Student: The target is a DUF402 domain-containing protein from Exiguobacterium, possibly just one domain of it: MIKKRYADRRDWRRITQRHYVHEQVENEVFNGHVTLLQLIEVTSPLDVRYGDEIVRIADAGYVWVQQFPIDAHHAVTSMYDAAGQLVQTYIDICLRTGLEDGRVYWEDLFLDLIALPSGQVVSRCG

The starting nanobody is: QVQLQESGGGLVQAGGSLRLSCTYSGQTFYTNAFGWFRQAPGKERETVATINLIDGTLQYADAVKGRFTISRDNAKDTVYLEMNSLKPEDTAVYYCASIRYSPNDDRIINWGQGTQVTVSS

The two are predicted to dock like this:
């Protein structure tokens, strides 16, 4: 199963007000697309559960930094709370990433890795 | 995978009551919520009620507010739908589902097999 998704998250109804920036970046440690998605207003906070751990990953004031390395089969989203603290790193496994009419996209394979600030890594298939 | 089994459906007269049960088992690592859905003949499956497992928030479709109550018994691994003041329009197959929230979507992890509710005049 493959689904095309866009980094600007325009179709995600939870976000009612956002600020979105896209930059192509090349430096010593990264070559690809970087997007910043600022969640200004949301309909409700998003909490997710991983076993005994509950993580708030979206709320007003949160910032998602989304990274799409060139020629890679993954995308990395680092999620920061309103105080600037990292709450989760979410890794999508992709068939590919790219630009479509100026929009950064990835082809989601529904294979995910989650890294928590505690160092715990959670995997999900499907 | 979480597995779901519904029970409690049947035939009831308008104005009557039923309580549906959904027993869940298996791995619930990613489960954020449970929900009741229904599908009438010739119609799309629609959300009836959900219960968020993290904060306990309940949500109801407008058509059932004030008449239906979703609840959970953690000790029995069971989610209930208490249906009161039933109308013929409530006739449908009712499904229990487990729901995962993620940064990319809200997804149904699994569906139950469904239980028929028939409300006669």

Where does it sit?

Tutor: On a site made mostly of strands, mixing charged and hydrophobic side chains. Every structure and effect here is predicted, with no binding measurements behind it. Numbering runs sequentially along each chain. Changed residues are the nanobody's, and the partners they touch are the target's.

Student: With that design as the reference, the first round is N32->Q/D105->E. N32 in CDR1 hydrogen-bonds to the backbone of D47 and R49; D105 in CDR3 salt-bridges R5.

Tutor: The pair is predicted to be damaging. E105 reaches both K3 and R5, but Q32 only grazes the strand, and nanobody F29 loses Y50 and G51. Glutamine may be too long for asparagine's backbone bonds.

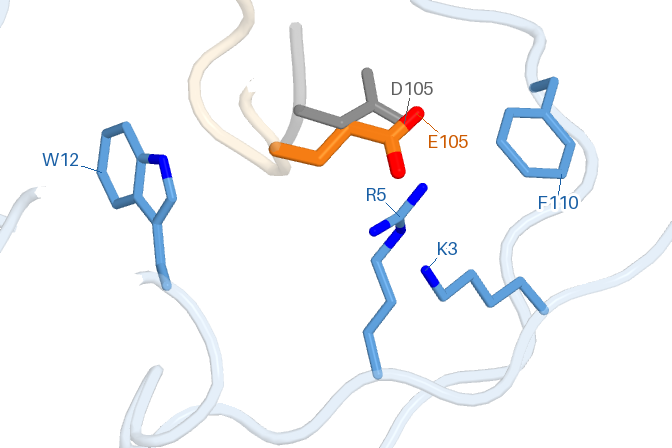
D105->E near K3 and R5, with the old side chain gray, the new one orange and target residues blue. Each close-up shows one of several predicted models, with close polar atoms joined by dashes; a bond that most other predictions lack is treated as absent in the text.

Student: What about N32->K/P103->V? P103 in CDR3 rests against I57, W64, M79 and Y90, and its backbone bonds to R9.

Tutor: Expect a much weaker binder, with no reliable placement. Lysine probably cannot copy asparagine's bonds, and valine lacks proline's loop-stiffening ring.

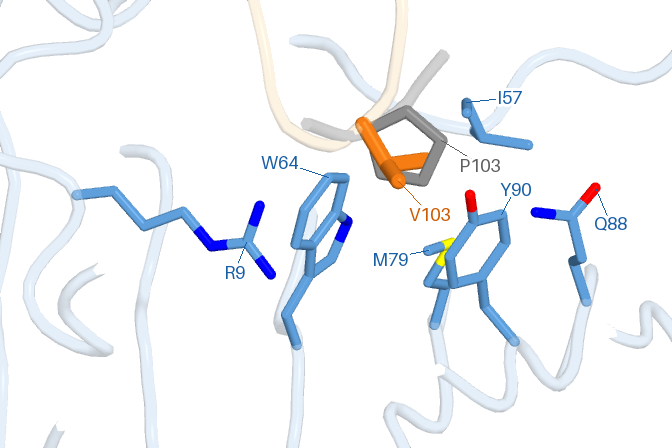
P103->V among I57, W64, M79 and Y90.

Student: And F29->L/N32->H? F29 in CDR1 contacts Y50, G51 and V122, pairing backbones with G51.

Tutor: That is predicted to be damaging, and the docking becomes uncertain. Either the smaller leucine or the bulkier histidine could disturb CDR1's fit.

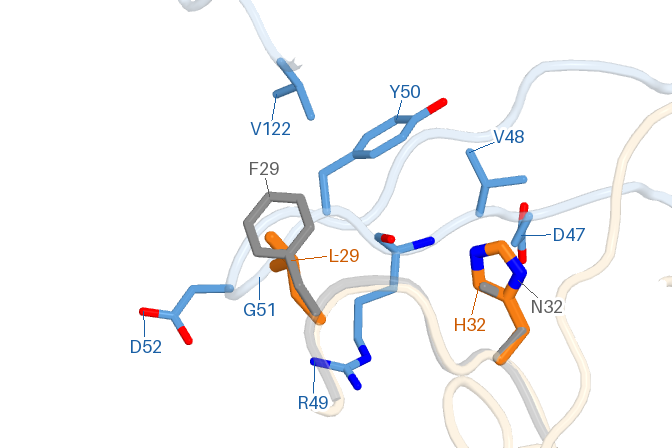
F29->L/N32->H overlaid on the earlier pose, near D47, R49, Y50 and G51.

Student: Next is Y30->R/D105->N. Y30 lies against Y50, V122 and R124 and bonds to S123's backbone; D105 pairs with R5.

Tutor: A far weaker binder is expected, without a dependable pose. Placing a positive charge beside R124 while removing a negative one near R5 plausibly hurts.

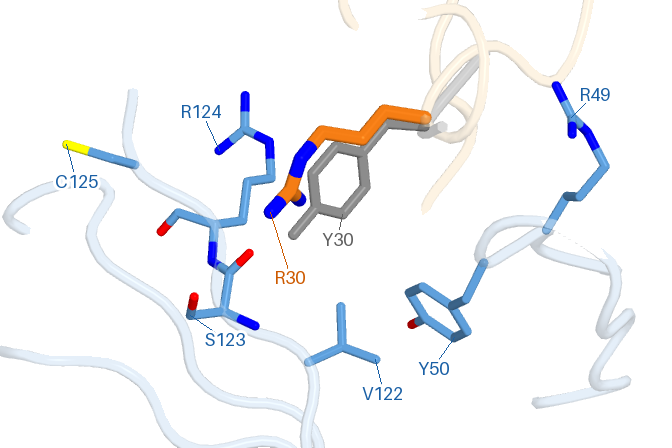
Y30->R overlaid on the earlier pose, near Y50, V122 and R124.

Student: How about N104->D/I109->A, in CDR3? N104 leans on R5, bonds to it through the backbone, and hydrogen-bonds R9 and D92. I109 has no lasting contact.

Tutor: This is predicted to be highly advantageous and becomes the reference. D104 keeps R5 and salt-bridges R9, while nanobody D105 gains K3 and D106 gains W12 and R14. Those pairings may outweigh repulsion from the target's nearby D92, D108 and D112. A109 makes no steady contact either, but could act indirectly.

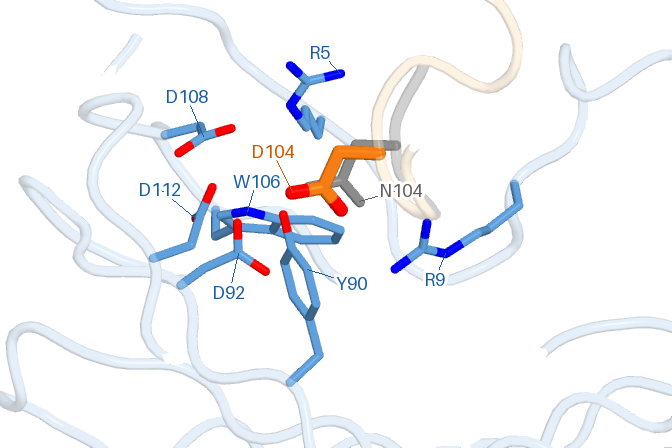
N104->D near R5, R9, D92, D108 and D112.

Student: Then F29->R/R100->S/P103->I? F29 and P103 hold their hydrophobic contacts, and R100 in CDR3 sits near the like-charged R124.

Tutor: The set is predicted to be severely damaging, leaving no trustworthy pose. Losing both rings may overwhelm any relief from repulsion.

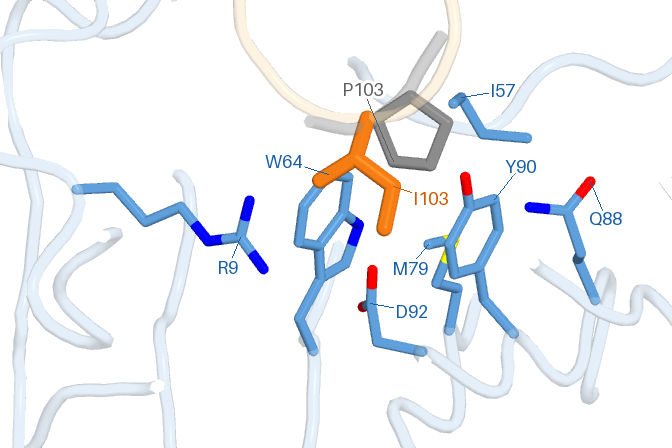
P103->I among I57, W64, M79 and Y90.

Student: What of Y101->P/I108->Q, in CDR3? Y101 touches L46, and I108 just brushes R124.

Tutor: It is expected to be a stronger binder, so it takes over as the reference. P101 retains L46 and bonds to R124 through its backbone, as nanobody R100 now does. Q108 hydrogen-bonds R124 and G126's backbone, though nanobody D105 loses its salt bridges. Proline may preshape the loop while glutamine supplies a polar partner.

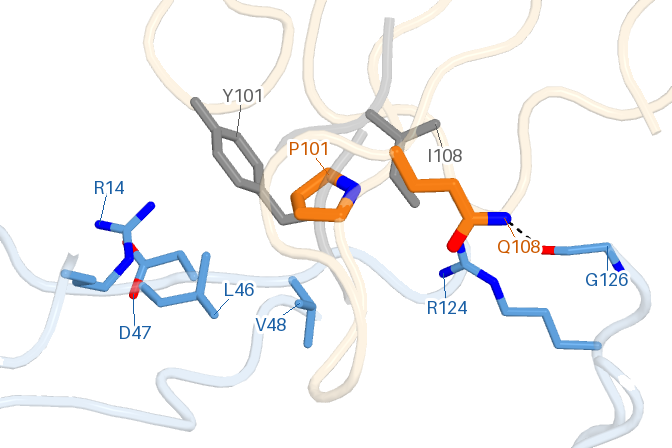
Y101->P/I108->Q near L46, R124 and G126.

Student: Now T28->E/Y30->D/L53->S. T28 in CDR1 and L53 in CDR2 skim R49, while Y30 rests on Y50 and R124 and bonds to S123.

Tutor: These are predicted to be very damaging, and no convincing pose emerges. Acids might seem suited to nearby arginines, but aspartate probably cannot replace tyrosine's packing.

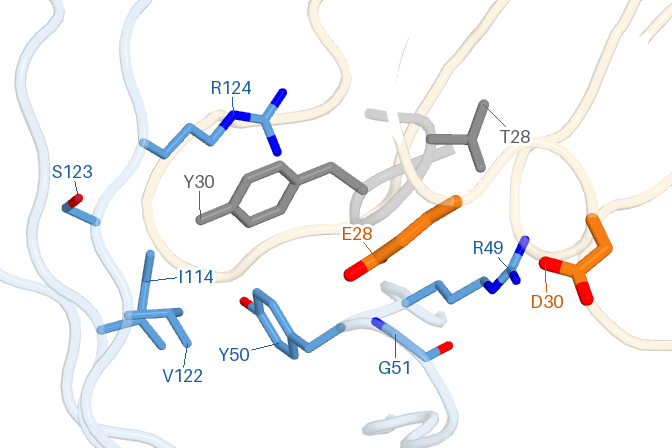
T28->E/Y30->D overlaid on the earlier pose, near R49, Y50 and R124.

Student: And F29->S/P101->L? F29 covers Y50, G51 and V122; P101 meets L46 and R124.

Tutor: A much weaker binder is expected, its position unresolved. Serine gives up hydrophobic surface, and leucine may loosen CDR3.

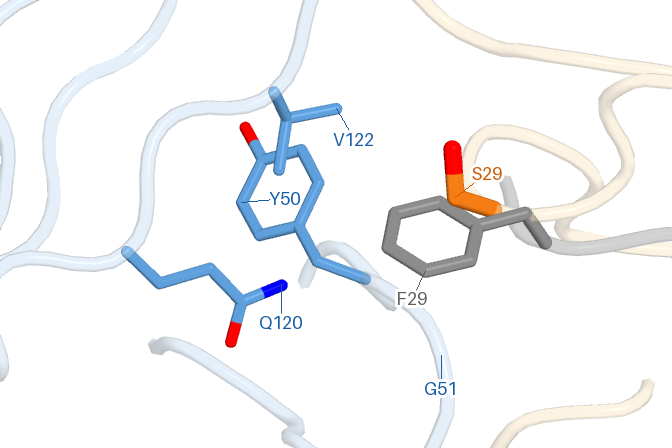
F29->S near Y50, G51 and V122.

Student: What about S102->T/D106->S, in CDR3? S102 lightly touches L46, Y90 and R124. D106 nestles against W12, R14 and L46, hydrogen-bonding W12 and salt-bridging R14.

Tutor: The pair is predicted to be strongly damaging. T102 makes only glancing contacts, S106 bonds to R5 instead, and nanobody P101 leaves L46. Losing the W12 and R14 anchor is a likely cause.

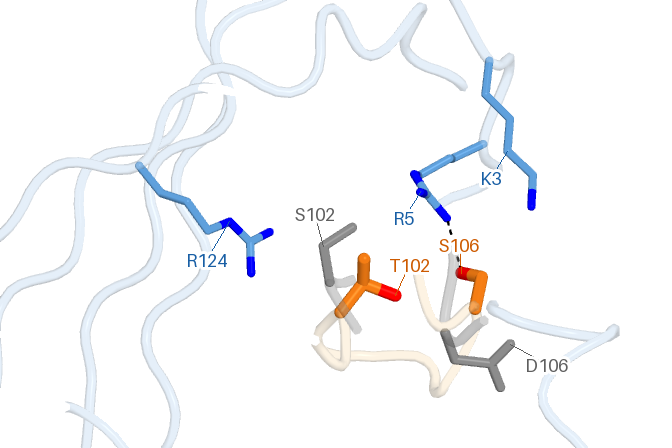
S102->T/D106->S near K3, R5 and R124, with the old binder overlaid on the new pose.

Student: Next, T31->Q/D106->G. T31 in CDR1 bonds to R49 through its backbone, and D106 holds W12 and R14.

Tutor: Expect a far weaker binder, with no credible docking. Glycine has no side chain to hold those partners, which may explain it, though Q31 could contribute.

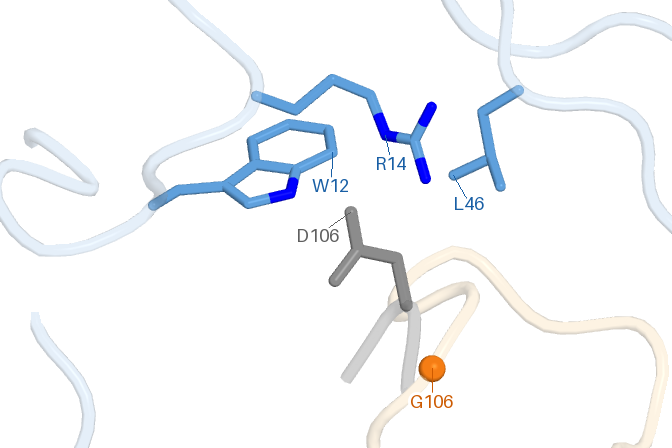
D106->G overlaid on the earlier pose, near W12, R14 and L46.

Student: And N32->K/S102->D/D104->Q? N32 bonds to the D47 and R49 backbone, S102 makes little contact, and D104 engages R5 and R9.

Tutor: That is predicted to be heavily damaging, and the placement is unreliable. It plausibly disrupts polar anchors in both loops at once.

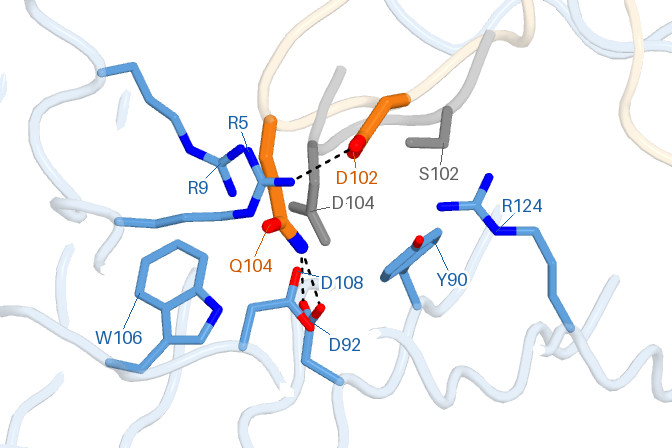
S102->D/D104->Q near R5, R9, Y90 and R124.

Student: How about Y30->W/D104->E/D106->H? Y30 lies on Y50 and R124, and the aspartates pair with R9 and R14.

Tutor: A much weaker binder is expected, again without a settled pose. Glutamate keeps the charge but adds length, histidine drops the acid, and tryptophan adds bulk; any could be responsible.

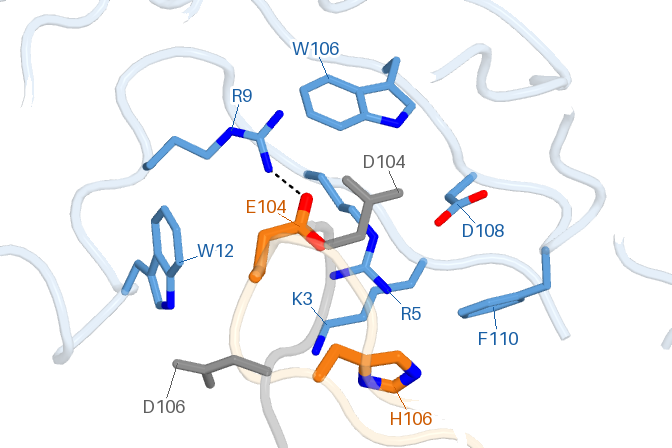
D104->E/D106->H near R5, R9 and W12.

Student: Then Y30->L/T31->I/R100->Q? Y30 contacts Y50, S123 and R124, T31's backbone bonds to R49, and R100's bonds to R124 despite their like charges.

Tutor: The set is predicted to be advantageous and is the new reference. L30 still meets Y50 and R124, and I31 and Q100 keep the backbone bonds. Nanobody Q27 gains backbone partners in S123 and C125, although F29 stops packing against Y50 and G51. Removing the repulsion may help, but no change is tested alone.

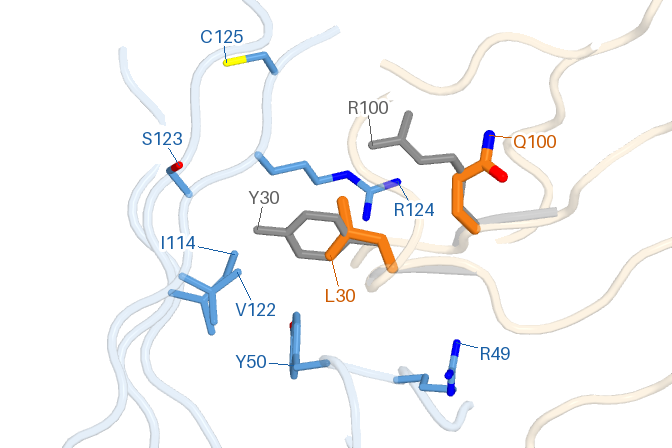
Y30->L/R100->Q near Y50, S123, R124 and C125.

Student: What of N32->S/D104->S/D106->L? These residues hold the D47 and R49 backbone, R5 and R9, and W12 and R14, respectively.

Tutor: It is expected to be a far weaker binder, with no firm placement. Neither serine nor leucine can form the aspartates' salt bridges, which probably matters.

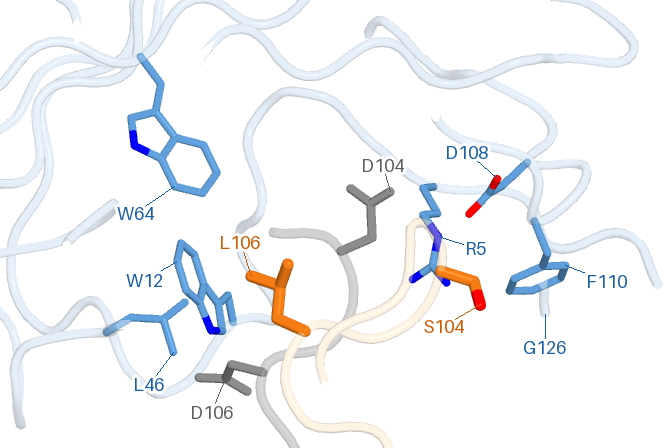
D104->S/D106->L overlaid on the earlier pose, near R5, W12 and L46.

Student: And I31->D/Q100->W? Their backbones bond to R49 and R124, respectively.

Tutor: This is predicted to be very damaging. D31 salt-bridges R49 and W100 leans on R124, but the pose shifts and both backbone bonds vanish, along with nanobody Q27's bonds and F29's to G51. The new contacts seem to cost the wider fit.

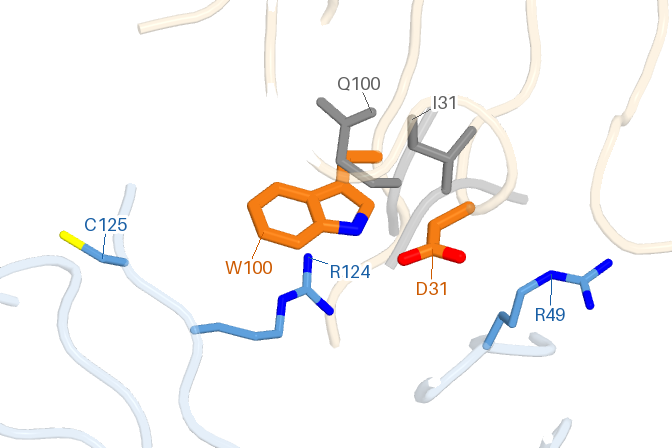
I31->D/Q100->W near R49, R124 and C125.

Student: Which design comes out best?

Tutor: The one carrying Y30->L/T31->I/R100->Q/Y101->P/N104->D/I108->Q/I109->A. It is expected to be a much stronger binder than the start, with a confidently modelled interface: QVQLQESGGGLVQAGGSLRLSCTYSGQTFLINAFGWFRQAPGKERETVATINLIDGTLQYADAVKGRFTISRDNAKDTVYLEMNSLKPEDTAVYYCASIQPSPDDDRQANWGQGTQVTVSS

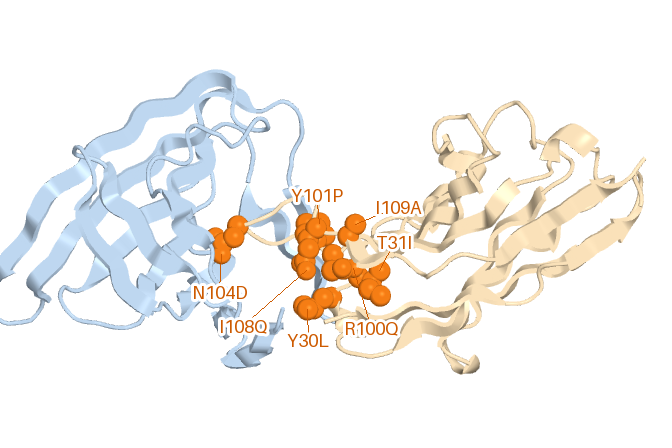
The whole final complex, with the target pale blue, the binder pale orange and side chains differing from the start as orange spheres.

Student: So what does this target want?

Tutor: In CDR3, the predictions favor P103 against the hydrophobic patch of I57, W64, M79 and Y90, D104 at R5 and R9, and D106 at W12 and R14. Around R124 they favor neutral Q100 and Q108, with P101 on L46. In CDR1 they favor F29 by V122, a hydrophobic residue such as L30 on Y50, and compact, polar N32 for the target's backbone.

They disfavor replacing nanobody F29, N32, P103, D104 or D106, putting charge at its position 30, and trading backbone bonds for a new salt bridge. Because changes always come in groups, each single preference remains an inference.